# Mutations at the interface of a nanobody and an almond coiled-coil protein

The target is a predicted coiled-coil protein from Prunus dulcis.

Target sequence: MAEHKVQNKYHARDLDPSKLPKGRKPKNQQKKVCMMLPMSICCNTCGNYISEGTKFNSRKEDAAGENYFGEQILRFYFKCTKCSVELVMKTDLQNSDYVVEAGARRNFEP

Starting nanobody, numbered sequentially along the chain: QVQLQESGGGLVQAGGSLRLSCAASEHISSLYRMGWFRQAPGKEREFVAAINWSDGSTYYADSVKGRFTISRDNAKRTQYLQMSSLKPEDTAVYYCAAALKTPKYYPGLYKIYWGQGTQVTVSS

Folding the sequences together gives this model.
């Protein structure tokens, strides 16, 4: 969906860094990617269960100052499929996995 | 099944050199990157060096830049770590690591396999 809002130059939120997620980059430095959910999760806000293997669109950024095996750690922002609250995952290269960083909890399967 | 065979560890005096080797087992068609980590007693495992398998691009931890050189031989599926100007703080168990490609929809994620480790001891 194309954006025509000019809200990004009205910067009341940008003037107070304490109100921004730590290390979060502006949208123009994030890239859209399509990915599959590597584990089942449960949304902390609405309880929605989101299954392993669900395709979703996310916005990807490099995690500042983090590096492993010559590879930059990545952070992904996406939305709960039911309530649209923001969810955050990050690569955990040491364990060959992703970790849920915010908005949801990993749901361990039977 | 991926198996890693490390060799070349040992005891060396400060200022000396040592060459580590690590061969990956047969038929690794999805190999993306190989490298080395190390772990000294009482410390966390830390990254040392890596080499991208396709184009040979190299990456080094700041603590070893200019002293260690990583290289590879694609045909033998073997990587090498030439360690020079060794210091007592380089003493550690050195682990070979191999990263394999993951499927398309898992950006930034790689399956990492580990060797058993080889001891490097640098005496003062």
């Amino acid at each position: 969906m194309a954006e025509h809002k000019v809200q990004n130059k009205y910067h009341a939120r940008d003037l107070d860094p304490s109100k921004l997620p730590k290390g979060r980059k502006p949208k123009n430095q994030q890239k859209k990617v399509c990915m599959m959910l590597p584990m089942s999760i449960c949304c902390n806000t609405c309880g929605n269960y989101i299954s392993e293997g669900t395709k979703f669109n996310s916005r990807k950024e490099d995690a500042a100052g983090e590096n492993y095996f010559g590879e930059q750690i990545l952070r992904f922002y996406f939305k709960c499929t039911k309530c649209s609250v923001e969810l955050v995952m990050k690569t955990d290269l040491q364990n060959s996995d992703y970790v849920v960083e915010a908005g949801a909890r990993r749901n361990f399967e039977p | 099944q991926v198996q890693l065979q490390e060799s070349g560890g040992g005891l060396v005096q400060a200022g000396g050199s040592l060459r580590l080797s690590c061969a990956a087992s047969e038929h690794i068609s999805s190999l993306y990157r190989m490298g080395w980590f190390r772990q000294a007693p009482g410390k966390e495992r830390e990254f040392v060096a890596a080499i991208n398998w396709s184009d040979g691009s190299t990456y080094y931890a700041d603590s070893v830049k200019g002293r260690f050189t990583i290289s590879r031989d694609n045909a033998k599926r073997t990587q090498y770590l030439q360690m020079s100007s060794l210091k007592p703080e380089d003493t550690a168990v050195y682990y070979c690591a191999a990263a394999l490609k993951t499927p398309k929809y898992y950006p930034g994620l790689y399956k990492i396999y580990w060797g058993q480790g080889t001891q490097v001891t640098v005496s003062s």

All structures and binding effects described here come from computation rather than measurement.

## CDR3 and the target strands

The first mutant changes K to A at position 101 and Y to E at position 106. Binder K101 has no steady contact, while Y106 lies against target M36, P38 and Y98. Applied to this binder, the pair is predicted to be detrimental to binding. E106 keeps a backbone hydrogen bond to target Y98 but loses the packing, probably because a charged side chain suits this nonpolar patch poorly.

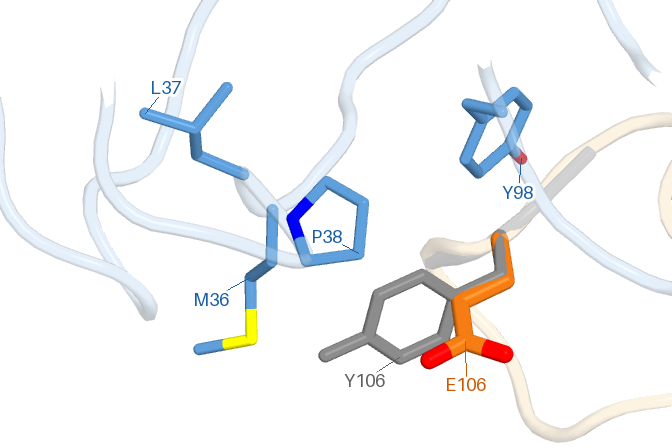
Y to E at position 106 beside target M36, P38 and Y98, with the old side chain gray, the new one orange and target residues blue. Only one of the repeated predictions is pictured each time, with dashes for its possible hydrogen bonds; the text goes by what most predictions agree on, which may be fewer bonds.

The next mutant changes G to W at position 108 and Y to T at position 110. Binder G108 grazes target L74, T91 and L93; Y110 rests on target E71 and hydrogen-bonds through its backbone to S96. With these mutations, the complex is expected to be far less stable. No reliable pose emerges, possibly because tryptophan lacks room at 108.

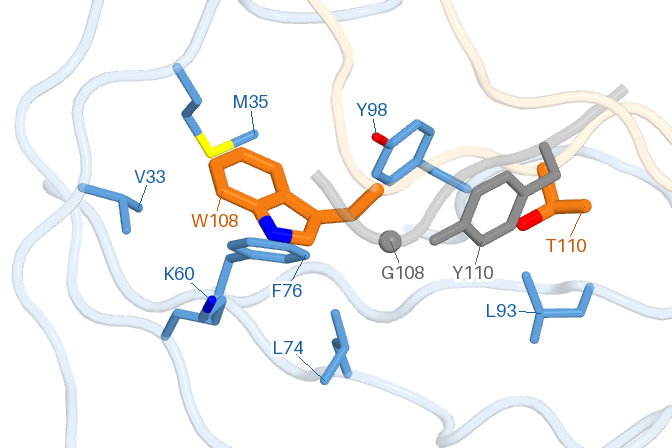
G to W at position 108 and Y to T at position 110, with target L74, F76 and L93.

Y to I at position 32 is paired with G to L at position 108. Binder Y32 hydrogen-bonds to target E71, and G108 sits near target L74. This binder is predicted to fall far short of the starting design. Its placement is uncertain, and either crowding at 108 or removal of the tyrosine hydroxyl could be responsible.

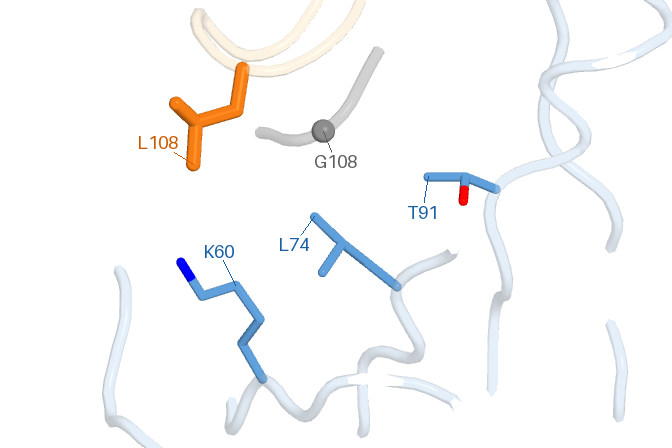
G to L at position 108, with target K60, L74 and T91.

Another mutant changes Y to T at position 59, Y to F at 106, L to Y at 109 and I to A at 112. The original residues touch, respectively, target G70, the M36 patch, the S96–Y98 strand, and Y68 and S96. The computed consequence is a large loss in binding. Without a dependable pose, contacts cannot identify the cause.

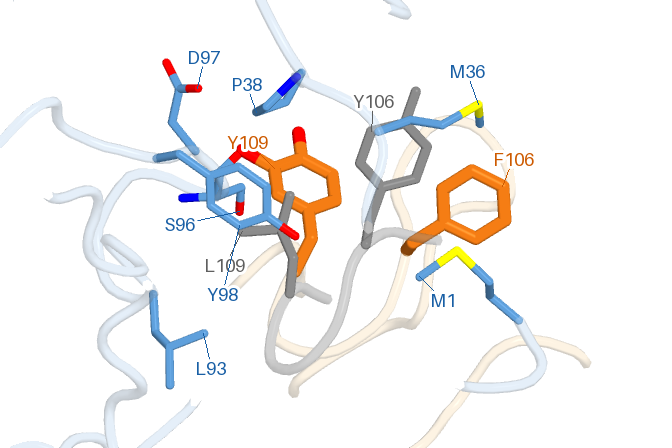
Y to F at position 106 and L to Y at position 109, with target M36, P38 and S96–Y98.

## Between the target's Y68–E71 loop and its strands

Y to T at position 59 now accompanies Y to F at position 110. The two tyrosines lie against target G70 and E71, respectively. The pair is predicted to benefit binding, and this mutant becomes the best design so far. T59 still touches target G70, while F110 keeps the old contacts and adds target F69 and L93. Binder Y32, P107 and L109 gain packing, though R33 loses its hydrogen bond to the target F69 backbone. A ring without a hydroxyl may better suit these nonpolar neighbours, but neither mutation is tested alone.

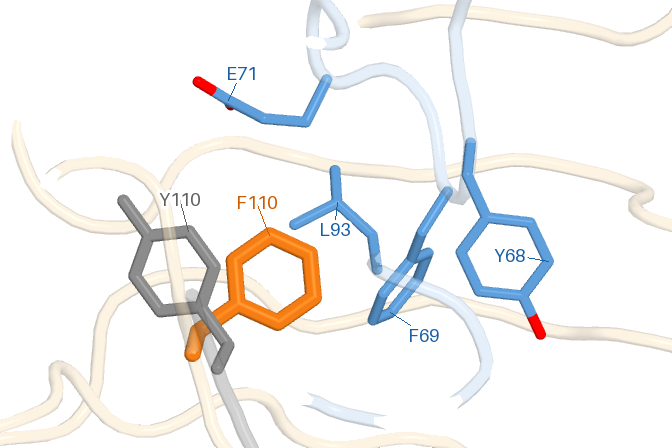
Y to F at position 110, with target Y68, F69, E71 and L93.

On that background, G to I at position 108 joins F to G at position 110. Binder G108 skims target L74, T91 and L93, and F110 contacts target F69, E71 and L93. If the binder acquires both, the modelled complex is much less stable. It has no confident placement, plausibly because bulk is added in a tight spot while a packing ring is removed.

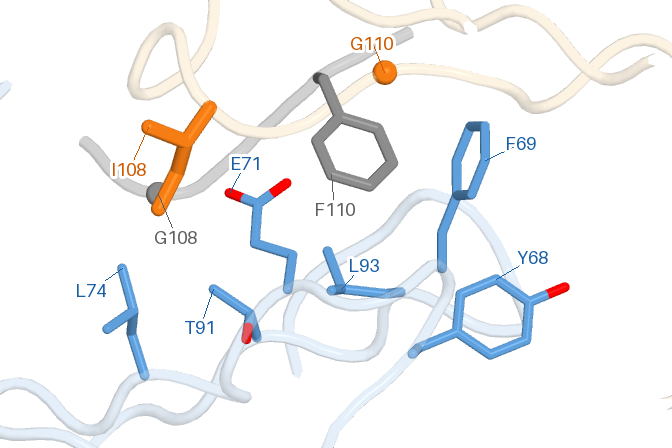
G to I at position 108 and F to G at position 110, with target F69, E71, L74 and L93.

Y to I at position 106 and L to D at position 109 replace residues that cover target M36 and P38, and target T91 and S96–Y98, respectively. The mutant is predicted to perform far below the best design so far. Its pose is unresolved, but aspartate would remove nonpolar packing and might repel target D97.

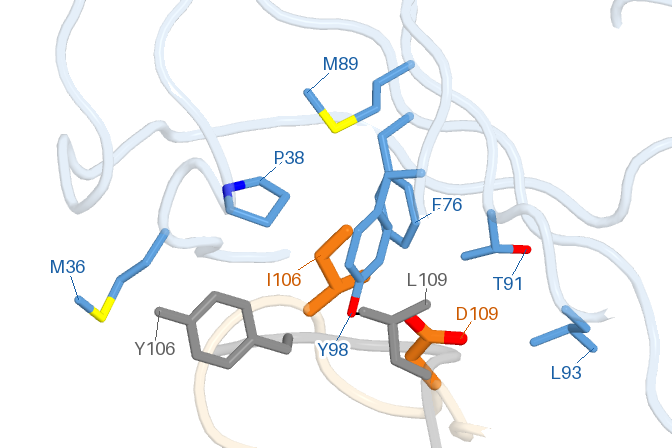
L to D at position 109 and Y to I at position 106, with target M36, P38, T91 and Y98.

The next mutant changes Y to N at position 32 and A to I at position 50. Binder Y32 both packs against and hydrogen-bonds to target E71, and A50 touches target F69. The predicted effect on complex formation is a large loss. N32 scarcely reaches target E71. I50 still meets target F69, but binder F37, F47 and T59 lose contact with target Y68, F69 and G70, respectively, suggesting that isoleucine pushes the loop away.

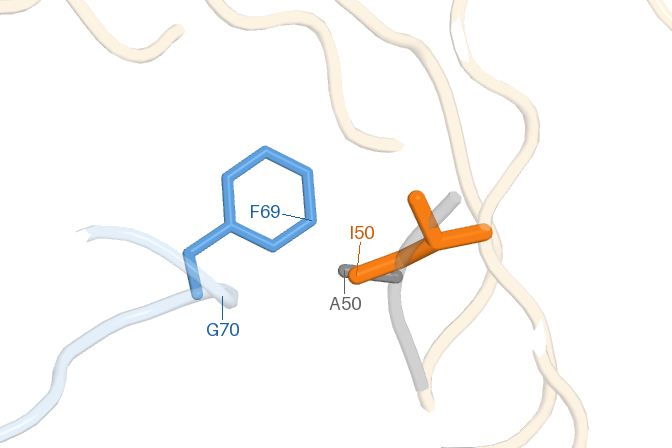
A to I at position 50, with target F69 and G70.

Y to W at position 105 comes with I to R at position 112. Binder Y105 contacts target C34–M36 and K55, with a backbone-to-backbone hydrogen bond to M36; I112 rests on target Y68 and F69. Together the mutations are predicted to be strongly detrimental. W105 retains every contact, whereas R112 only brushes the two rings, and binder Y32 and R33 lose contacts with the same loop. A long, charged side chain at a nonpolar site is therefore the likelier cause.

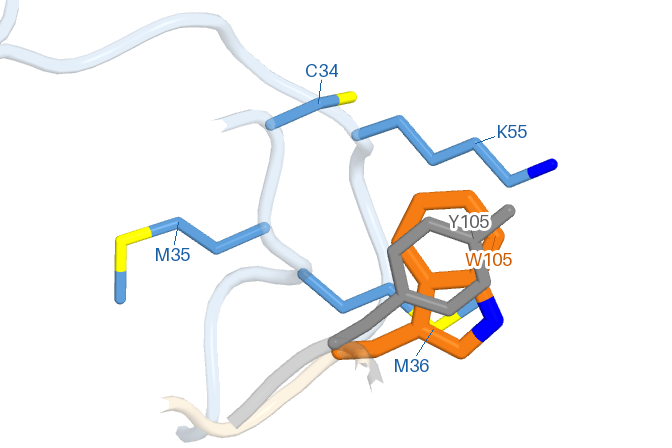
Y to W at position 105, with target C34, M35, M36 and K55.

Another mutant changes G to D at position 35, Y to I at 106, L to S at 109 and F to L at 110. Binder G35 lightly touches target F69, while the others pack around target M36, Y98 and E71, respectively. The resulting complex is expected to be far less stable. No trustworthy pose is found; a charge near target F69 and smaller CDR3 side chains could both contribute.

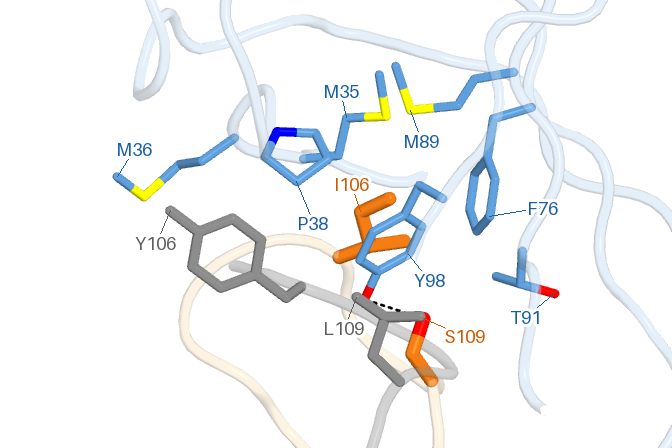
Y to I at position 106 and L to S at position 109, with target M36, P38, T91 and Y98.

## Around target Y68 and F69

T to V at position 59 is combined with Y to D at 106, F to R at 110 and I to L at 112. Binder T59 touches target G70, Y106 covers target M36 and P38, and F110 and I112 share target F69. This binder is predicted to underperform the best design so far by a wide margin. It cannot be placed reliably, perhaps because two packing rings give way to charges.

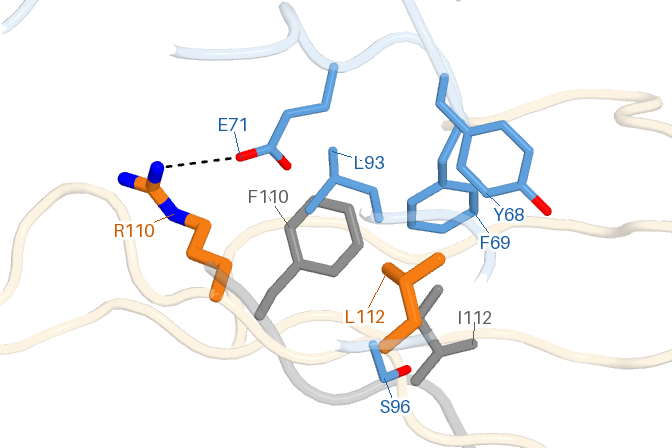
F to R at position 110 and I to L at position 112, with target Y68, F69, E71 and L93.

I to L at position 112 is next paired with K to N at position 111. Binder I112 lies on target Y68 and F69, and K111 grazes target S96. The computed consequence is a gain in binding, and both mutations are carried forward. The new residues keep the same contacts, and binder R33 regains its hydrogen bond to the target F69 backbone. Leucine's shape may let the loop settle better, although removing the lysine charge could also matter.

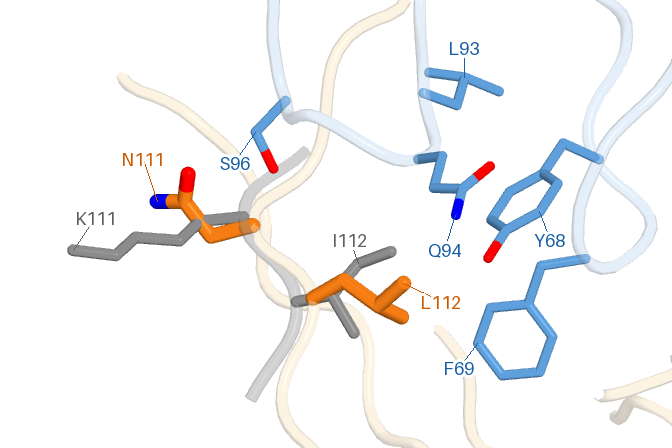
I to L at position 112 and K to N at position 111, with target Y68, F69 and S96.

The next mutant changes S to G at position 30 and A to L at position 99. Binder S30 makes no lasting contact, and A99 touches target F69. The pair is predicted to be about neutral for binding and is not kept. L99 still meets target F69, but binder P107, F110 and L112 lose packing on target V33, F69 and Y68, respectively. The larger side chain may simply trade one contact for others.

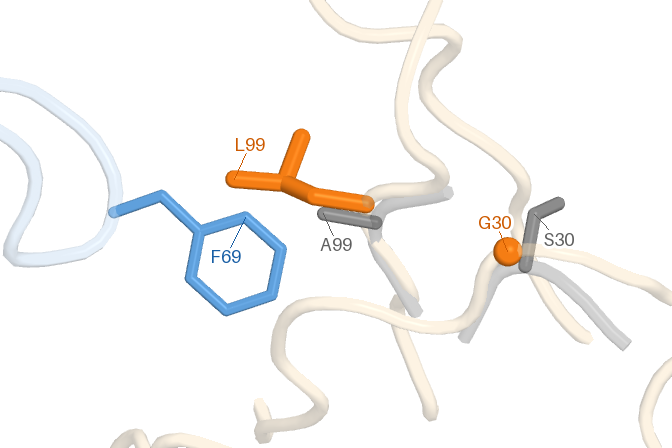
A to L at position 99 and S to G at position 30, with target F69.

Y to V at position 32 and L to N at position 112 replace residues that engage target E71 and the target Y68–F69 pair, respectively. With both, the modelled complex is much less stable. V32 hardly reaches target E71, N112 exchanges its packing for a hydrogen bond to the target L93 backbone, and binder F110 loses target F69. The new bond apparently cannot offset the lost loop contacts.

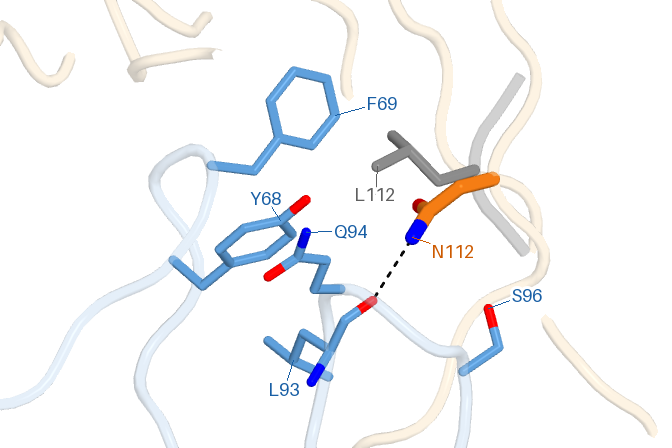
L to N at position 112, with target Y68, F69 and L93.

## Along CDR3

A further mutant changes A to L at position 99, T to L at 102, K to S at 104 and L to I at 109. Binder A99 touches target F69, T102 and K104 have no steady partners, and L109 covers target T91 and S96–Y98. This binder is predicted to outperform the best design so far, and all four mutations are kept. L99 and I109 retain their partners, L102 has none, and S104 grazes target C34. Binder Y105, F110 and L112 each lose some packing, so the contacts do not explain the gain.

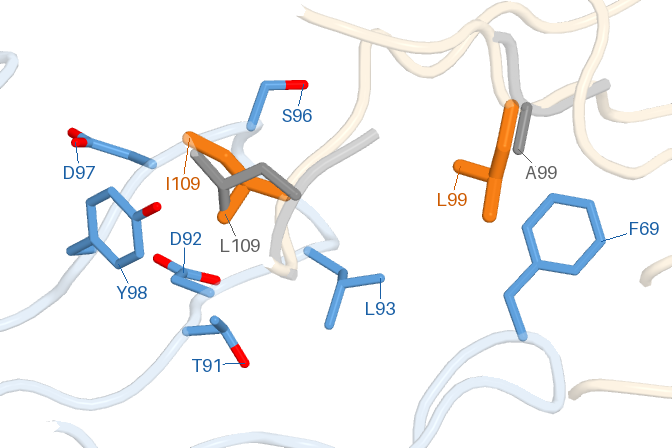
L to I at position 109 and A to L at position 99, with target F69, T91 and S96–Y98.

A to D at position 97 is combined with Y to H at 105, P to G at 107 and G to R at 108. Binder A97 touches target F69, Y105 pairs with target M36, P107 rests on target M35 and F76, and G108 lies near target L74. The predicted result is a large loss in binding. The pose is uncertain; charges in confined sites and the loss of proline's rigidity are plausible causes.

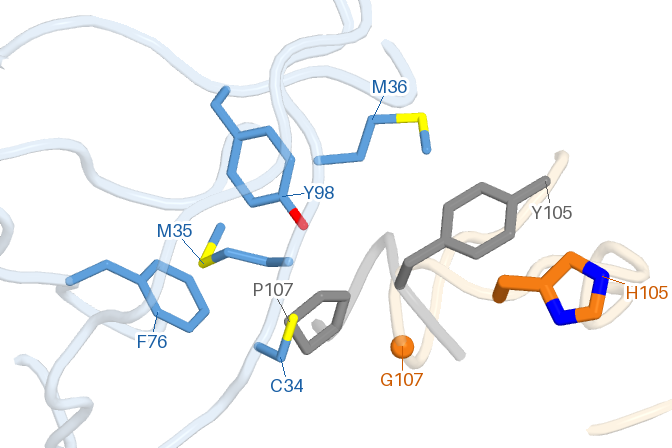
Y to H at position 105 and P to G at position 107, laid onto the earlier design's pose, with target M35, M36, F76 and Y98.

## The whole interface

The best design overall carries T59, L99, L102, S104, I109, F110, N111 and L112. It is predicted to bind far better than the starting nanobody, with a confidently modelled interface.

Its sequence: QVQLQESGGGLVQAGGSLRLSCAASEHISSLYRMGWFRQAPGKEREFVAAINWSDGSTTYADSVKGRFTISRDNAKRTQYLQMSSLKPEDTAVYYCAALLKLPSYYPGIFNLYWGQGTQVTVSS

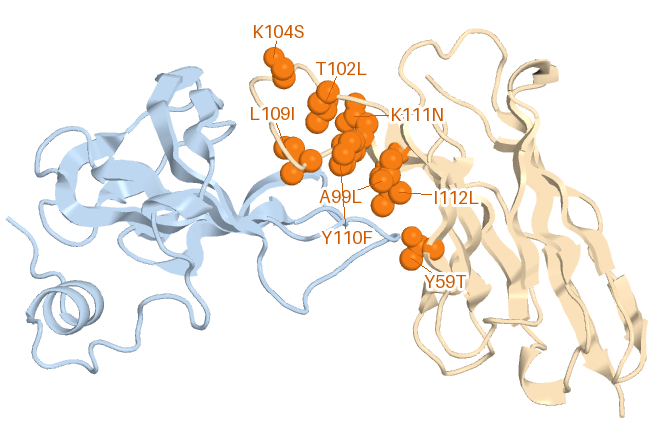
The whole complex, with the target pale blue, the binder pale orange and side chains that differ from the start as orange spheres.

The predictions favor a binder that holds both the target's Y68–E71 loop and its strands. Target F69 is surrounded by nonpolar binder residues F37, F47, A50, A97, L99 and L112. Binder Y32 hydrogen-bonds to target E71, while R33 forms a salt bridge with it and hydrogen-bonds to the loop backbone. In CDR3, the favored pattern is aromatic residues at 105 and 106 against target M36, proline at 107, glycine at 108, leucine or isoleucine at 109, and phenylalanine at 110 against target E71 and L93.

The predictions disfavor larger residues at binder positions 50 and 108, loss of the rings at 32, 106 or 110, polar side chains at 109 or 112, and new charges beside target F69. Because every mutant combines several mutations, these preferences for single positions remain inferences.